Side-chain swaps in a minibinder against a SnoaL-like enzyme

The target was a putative SnoaL-like aldol condensation-catalyzing enzyme from Actinomycetes, and the chain used may be just one domain of it. The binding site spanned helix, strand and loop segments and mixed polar with nonpolar side chains. All structures and binding effects described here were computed, and none was measured.

Target sequence: MTSNPPTEKNRQLVLEAVSRFGAGDIAGFTELLGENFVSHNPRVAHDPTAQSGRQAFAEYLSGPGSAHLRDATVTAEHLLADGDLVAVHTHVATPQGDLATVDLFRIDSDLIIEHWDVVQPVPAEILHPHGMF

The starting binder, a helical protein of 86 residues: SGFPMSPANEDLYDRLYDAAVRVLDRLEERGIRDEEDERDLALLERFRDRLEAAESEEDFSEIAEDLVAEPPSGIGGREEFALAFV

Structure prediction before any mutation:
């Protein structure tokens, strides 16, 4: 799909974010987030009166709640960008099992300012040869 | 848990503990059949015991990371713990 320059810039920003995350570069990933970043992931604890959303997400990524992701192999399988949103369909391969995720990112001023995700385990049995990706 | 933790870590602790109990219950119900089951039983019993004995968030974090590095593999254990993290 051919896109205009601002949409392509957003696509490239999210690809860079995924690359840093997959490389275990959490500090570098966090630099791509706006200070008041908001994640809608239900496992990311955030009291907005106590800390910024960027800080809260960085703490989640450094804590035991995200341990399953730190040694993962992360592959962006499909990516869609339209306006200020980018959606990434991702295969997360871990020693304890694989995840299929869709992450939505909202971009403003070359920073990721908002995030939603849907996560499901890849089951041991898939009833067809097509896989999940 | 039996010690103070952040709300996020307390929630994770409960989810991991419950997942361990569910897999242990499945092993008990089905019975131990092979070396994989023996390994999973030993691993899960040790994991539960370590959670019960933990005295700090640092202890808990180490226990959680050890589980990630070497999870139970049979009887749906991998899937159970993958769900516990999400």
């Amino acid at each position: 799909m051919t896109s205009n320059p601002p949409t392509e810039k957003n696509r490239q920003l999210v690809l860079e974010a995924v690359s840093r995350f997959g490389a275990g570069d959490i500090a570098g990933f966090t630099e791509l987030l706006g200070e008041n970043f908001v994640s809608h992931n239900p496992r990311v604890a955030h009291d907005p009166t106590a800390q910024s959303g960027r800080q809260a997400f960085a703490e989640y990524l450094s804590g035991p709640g995200s341990a399953h992701l730190r040694d993962a192999t992360v592959t962006a399988e499909h990516l869609l960008a339209d306006g200020d949103l980018v959606a990434v369909h991702t295969h997360v391969a871990t020693p304890q099992g694989d995840l299929a995720t869709v992450d939505l990112f909202r971009i403003d001023s070359d920073l990721i300012i908002e995030h939603w995700d849907v996560v499901q385990p890849v089951p041991a049995e898939i009833l067809h040869p097509h896989g999940m990706f | 848990s039996g010690f103070p933790m952040s709300p996020a870590n307390e929630d994770l602790y409960d989810r991991l503990y419950d997942a361990a109990v569910r897999v242990l219950d499945r092993l008990e119900e089905r019975g131990i059949r092979d070396e994989e089951d023996e390994r999973d039983l030993a691993l899960l019993e040790r994991f539960r015991d370590r959670l019960e004995a933990a005295e700090s968030e640092e202890d808990f974090s180490e226990i959680a990371e050890d589980l990630v590095a070497e999870p139970p593999s049979g009887i749906g254990g991998r899937e159970e713990f993958a769900l516990a993290f999400v």

On the target, the site included R43, a stretch from P64 through A67 and H68 to R70, a turn around Q96, and the nonpolar L99, V119 and P121. Below, target residues are always identified as such, and all others belong to the binder. Each variant was compared with the parent sequence, meaning the best design up to that point.

Variant 1. The first swaps were R15Q and E65L. R15 in helix 1 lay against target R43 despite their shared positive charge, and E65 in helix 3 formed a salt bridge with target R70. Computed binding went down sharply, and no reliable bound structure emerged. Leucine cannot pair with arginine's charge, so the loss of the salt bridge may have outweighed any relief of repulsion.

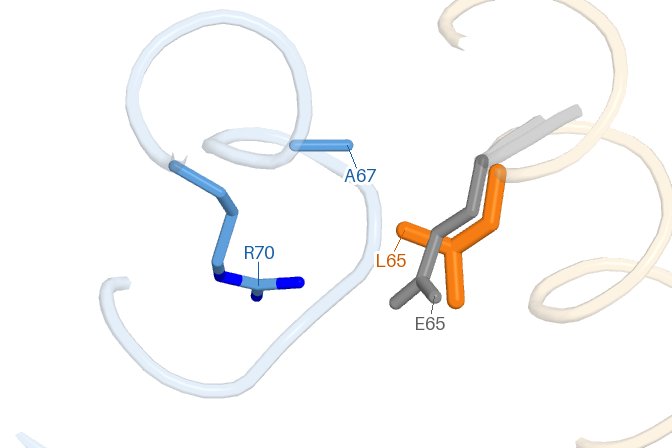
E65L is shown near target A67 and R70, with the old side chain gray, the new one orange and target residues blue. Only one of the repeated predictions is pictured each time, with dashes for its possible hydrogen bonds; only those that persist from model to model count as bonds in the text.

Variant 2. F60Y, V68M and L83F altered nonpolar residues that rested on target P64, on target A67 and H68, and on target P121, respectively. The modelled interaction got much weaker, leaving the binder's placement uncertain. Every swap added length or bulk, which could have crowded surfaces that already met closely.

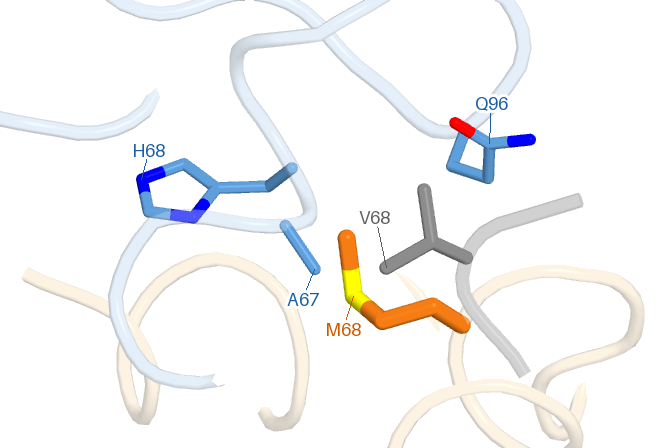
V68M is shown beside target A67, H68 and Q96.

Variant 3. R78F and E79S both fell in helix 4. R78 donated a hydrogen bond to the backbone of target P95 and leaned on target Q96, while E79 only grazed target A124. Predicted affinity was lower, and the new contacts could not be established. A nonpolar side chain may suit this polar turn less well than a flexible arginine.

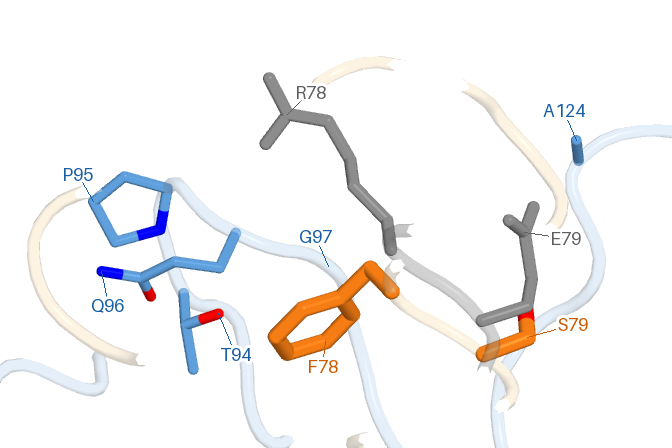
R78F and E79S are shown with target P95, Q96 and A124.

Variant 4. R15E reversed the charge next to target R43, E79A trimmed the residue skirting target A124, and F85M replaced a helix 4 ring that lay against target H68. This variant was predicted to bind far more weakly, with no dependable arrangement on the target. Glutamate might have been expected to attract the arginine, but any such gain was possibly swamped by losing the flat aromatic surface at position 85.

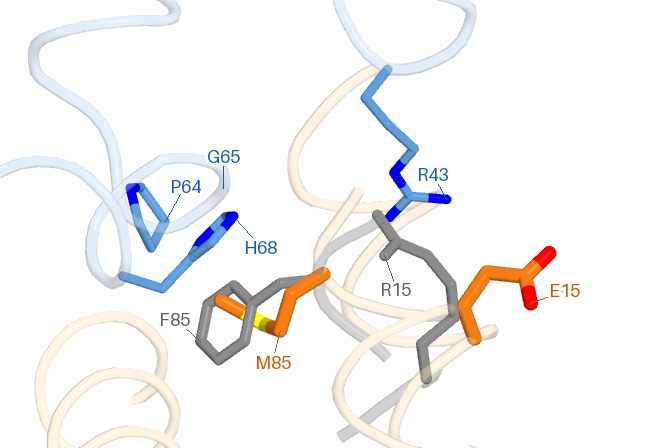
F85M and R15E are shown with target R43, P64, G65 and H68.

Variant 5. The next set was N9F, A64D and V86Y. N9 touched target P64, and A64 brushed the same proline. The terminal V86 nestled against target L99 and V119, and its backbone hydrogen-bonded to target R43. Computed binding went down, and the binding geometry was unresolved. Tyrosine may have been too large for the valine's niche, and aspartate would have brought a charge close to a nonpolar ring.

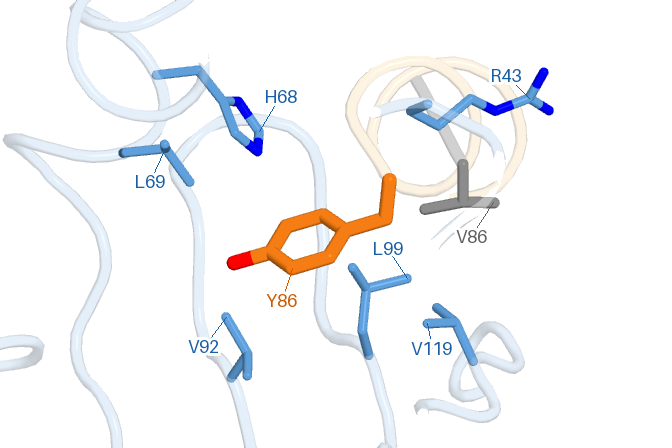
V86Y is shown among target R43, H68, L99 and V119.

Variant 6. L12V and F60L changed residues that met target P64, and F85G changed the one facing target H68. Predicted affinity was much lower, and the model gave no trustworthy complex. All three swaps removed nonpolar surface, probably leaving the proline and histidine poorly covered. Glycine also tends to destabilize helices.

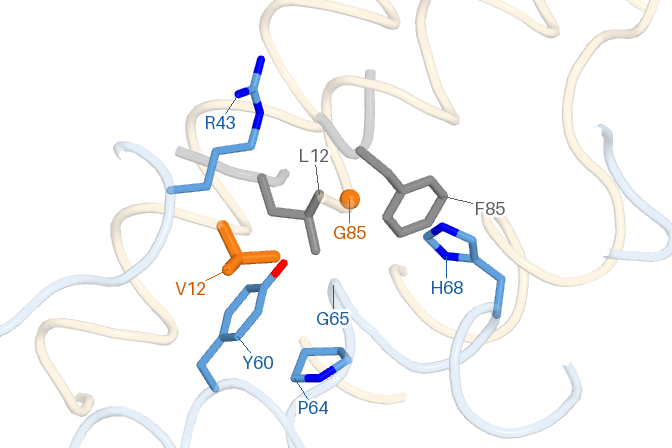
F85G and L12V are shown with target P64, G65 and H68.

Variant 7. R15A, E65L and R78L replaced the charged residues that contacted target R43, target R70, and target P95 and Q96, in that order. The modelled interaction weakened greatly, and no clear binding mode remained. None of the new side chains can form a salt bridge or hydrogen bond, which plausibly made them poor partners for these polar parts of the site.

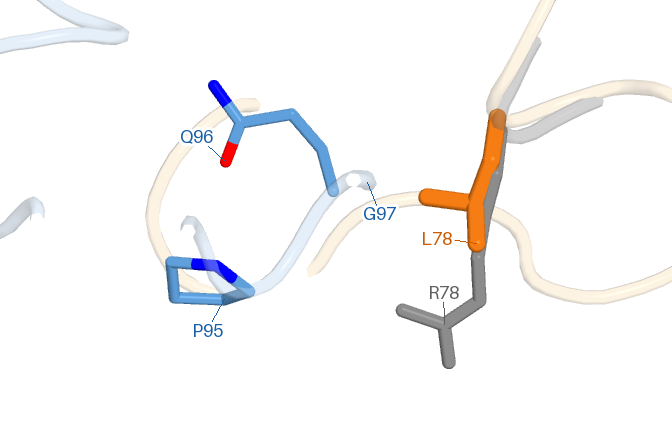
R78L is shown near target P95, Q96 and G97, with the variant superimposed on the earlier design's pose.

Variant 8. Here L12K was combined with E65L and V86A. The old residues had supplied contact with target P64, the salt bridge to target R70, and contact with target L99 and V119. Computed binding fell steeply, and the binder could not be positioned with confidence. This was another loss involving E65L, but a charge beside the proline or an underfilled niche at the terminus could equally have contributed.

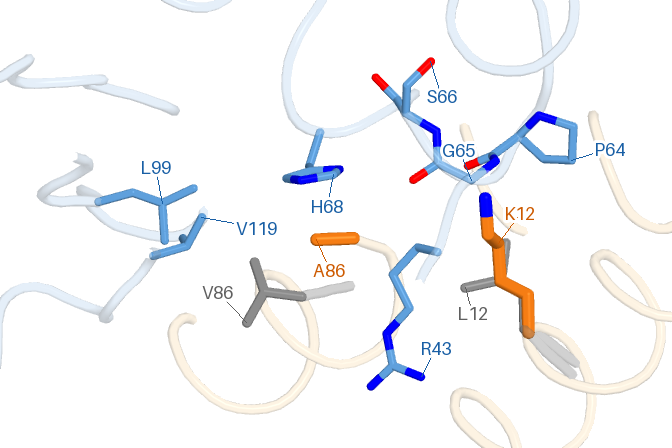
V86A and L12K are shown with target R43, P64, L99 and V119, with the variant superimposed on the earlier design's pose.

Variant 9. L12S, P71L and F85T changed the residues touching target P64, Q96 and H68, respectively, with P71 sitting in the loop after helix 3. The design was predicted to bind much more weakly, and its contacts were indeterminate. Small hydroxyl-bearing side chains were probably poor substitutes for leucine and phenylalanine, and removing the proline may have loosened the loop.

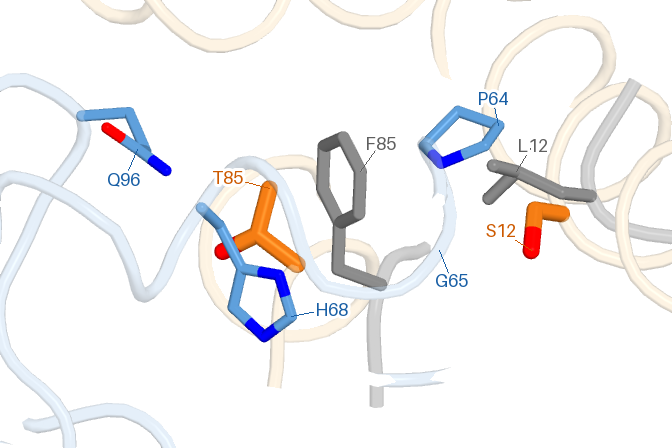
F85T and L12S are shown with target P64, G65 and H68, with the variant superimposed on the earlier design's pose.

Variant 10. E38R in helix 2 came with G76R and A82L in helix 4. Neither E38 nor G76 touched the target consistently, and A82 only just reached target Q96 and L99. Predicted affinity was higher, and this became the parent sequence. L82 now lay against target H68, Q96, G97 and L99, while both new arginines stayed clear of the interface and R78 lost its hydrogen bond to target P95. Leucine probably filled space that alanine had left empty, although the other swaps may have helped indirectly.

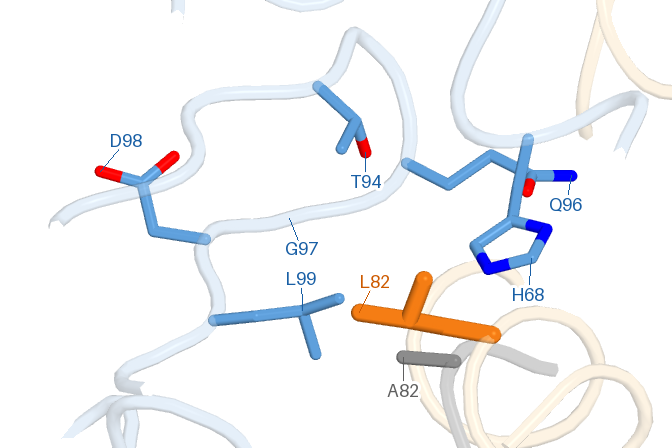
A82L is shown among target H68, Q96, G97 and L99.

Variant 11. On the new parent sequence, L12V and F60S altered the contacts with target P64, and F85W altered the ring lying on target A67 and H68. The modelled interaction got far weaker, with no credible docked structure. Stripping cover from the proline offered a likely explanation, so the result said little about tryptophan itself.

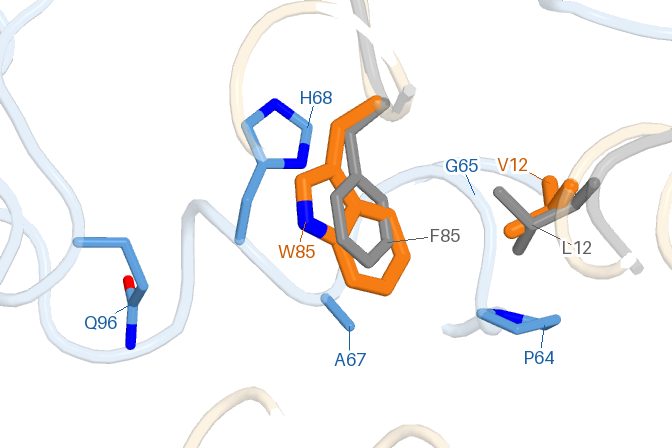
F85W and L12V are shown with target P64, G65, A67 and H68.

Variant 12. N9S, L12E and F60Y all involved residues in contact with target P64. Computed binding dropped a long way, and the orientation of the binder was uncertain. A proline ring offers no hydrogen-bonding partner to a carboxylate or hydroxyl, so making its surroundings more polar probably carried a cost in displaced water with little return.

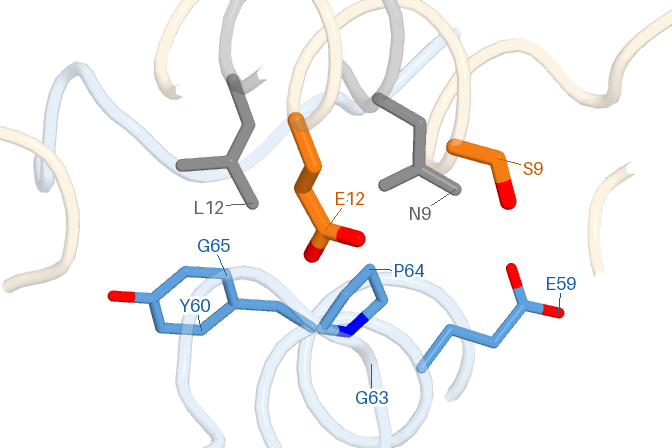
L12E and N9S are shown near target Y60, G63, P64 and G65.

Variant 13. The swaps were F60Q, V68L and L82M. F60 met target P64, V68 met target A67, H68 and Q96, and L82 sat among target H68, Q96, G97 and L99. Predicted affinity was far lower, and no well-defined complex formed in the model. Glutamine gave up the aromatic face, while the other swaps kept nonpolar character but changed shape, perhaps spoiling a close fit.

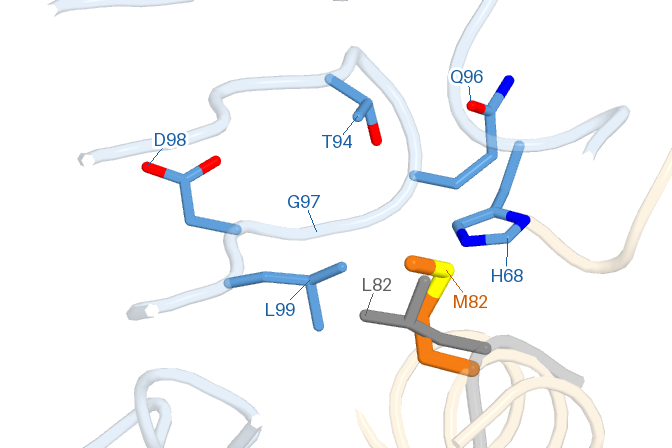
L82M is shown among target H68, Q96, G97 and L99.

Variant 14. R15K and E65D preserved the charges of the residue beside target R43 and of the salt-bridge partner of target R70. The variant was predicted to bind more weakly. D65 kept the salt bridge, but K15 no longer held a contact with the target, and P71 came away from target Q96. Charge alone therefore seemed insufficient. Arginine's flat end group can lie against another arginine in a way lysine cannot, and the shorter aspartate may have shifted the binder.

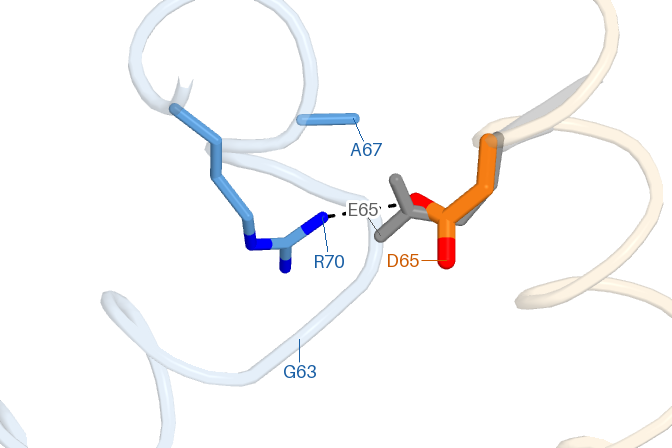
E65D is shown with target G63, A67 and R70.

Variant 15. L12S, R15N and V86A shortened the side chains that touched target P64, target R43, and target L99 and V119, respectively. The modelled interaction became much weaker, and the new contacts could not be read reliably. Alanine could in principle keep the backbone hydrogen bond to target R43, so lost side-chain contact seemed the likelier cause.

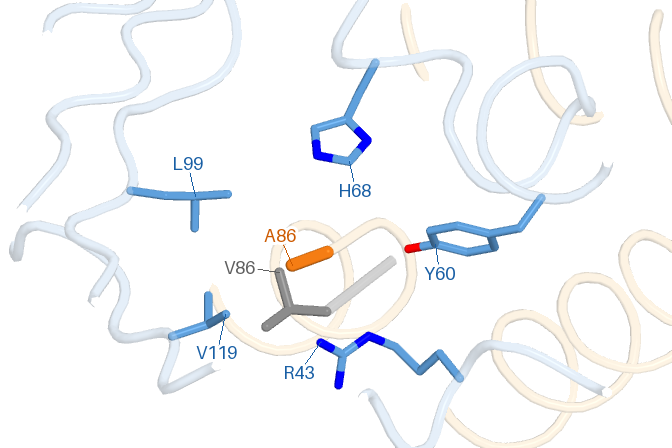
V86A is shown with target R43, H68, L99 and V119.

Variant 16. A64G changed a helix 3 residue at the fringe of target P64, and L82V changed the residue set against target H68, Q96, G97 and L99. Computed binding went down heavily, without a convincing bound arrangement. Valine probably could not reach as far as leucine. Both new residues also favor helices less than those they replaced, so the fold may have suffered.

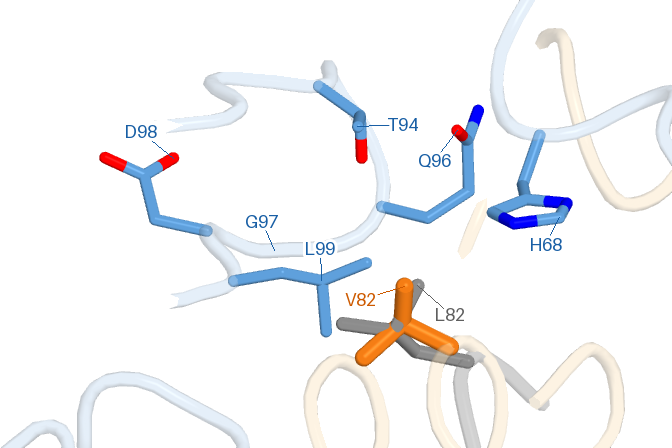
L82V is shown among target H68, Q96, G97 and L99.

Variant 17. E70D altered a loop residue with no lasting target contact, and F85Y added a hydroxyl to the ring resting on target A67 and H68. The modelled interaction got stronger, and both swaps were carried into the parent sequence. Y85 lay against target G65 and H68, and D70 remained out of contact. Meanwhile, F60 lost touch with target P64, as did V86 with target L99. Tyrosine may have helped by keeping the ring and extending its reach, but the contacts did not clearly account for the gain.

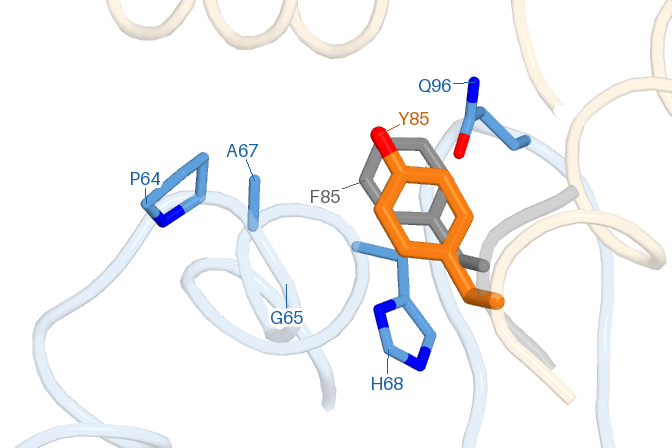
F85Y is shown with target G65, A67 and H68.

Variant 18. R26E, V68A and L83R came next. R26 in helix 1 had no regular partner on the target, V68 touched target A67 and H68, and L83 touched target P121. This design was predicted to bind more tightly and became the parent sequence.  A68 retained only target A67, and neither E26 nor R83 made a persistent contact. F60 returned to target P64, E65 gained target A67, and P71 gained target P95. In exchange, E79 lost a hydrogen bond to the backbone of target A124, and L82 left target H68. The smaller alanine may have let helix 3 settle closer, though its effect was not isolated.

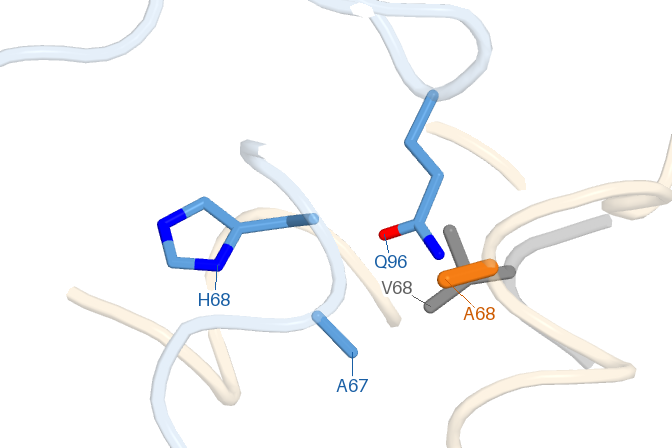
V68A is shown beside target A67, H68 and Q96.

Variant 19. F60L accompanied two reversions, A68V and Y85F. In the parent sequence, F60 touched target P64, A68 touched target A67, and Y85 spanned target G65, A67 and H68. Predicted affinity was much lower. L60 had no stable contact, and F85 kept only target H68. V68 met target A67 and H68 and made a backbone hydrogen bond to target Q96, and L12 gained target G65. However, E65, P71 and V86 lost their contacts with target A67, P95 and P121, respectively. The gains around valine apparently could not offset a poorer fit elsewhere.

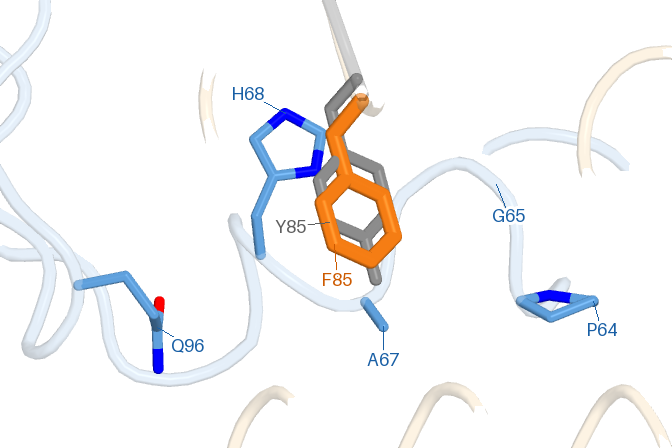
Y85F is shown with target G65, A67 and H68.

The best design overall was variant 18, which carried R26E, E38R, V68A, E70D, G76R, A82L, L83R and F85Y. It was predicted to bind far more tightly than the starting binder, and its interface was modelled with confidence.

Final sequence: SGFPMSPANEDLYDRLYDAAVRVLDELEERGIRDEEDRRDLALLERFRDRLEAAESEEDFSEIAEDLAADPPSGIRGREEFLRAYV

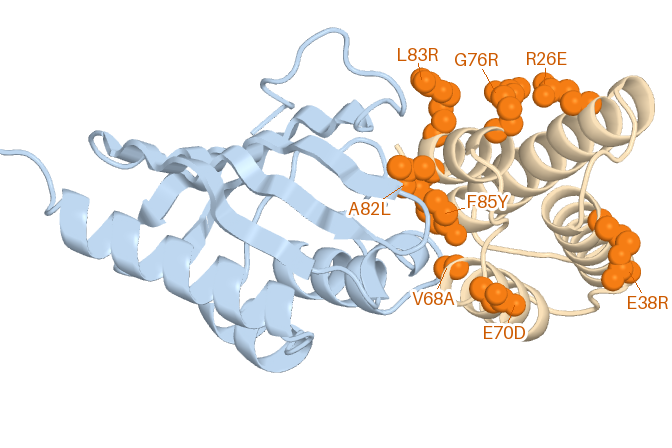
The whole final complex is shown with the target pale blue, the binder pale orange and the side chains that differ from the start as orange spheres.

Because swaps always came in groups, the preferences at single positions remain inferences. The predictions favored nonpolar cover for target P64 from L12 and F60, with S61 alongside. At the binder's far end, they favored leucine at 82 against target G97 and L99, and tyrosine at 85 across target G65, A67 and H68. The terminal valine suited target L99, V119 and P121, with its backbone bonded to target R43. A small alanine at 68 appeared to suit target A67.

Around this core, the predictions favored keeping D11 and E65 as acidic partners for target R43 and R70, and keeping P71 and R78 at the turn around target Q96. They also favored retaining R15, even beside a like charge. The changes they argued against were smaller or more polar residues at 12 and 60, extra bulk at 68, loss of the ring at 85, a different size or shape at 82 or 86, and nonpolar replacements at 65 and 78.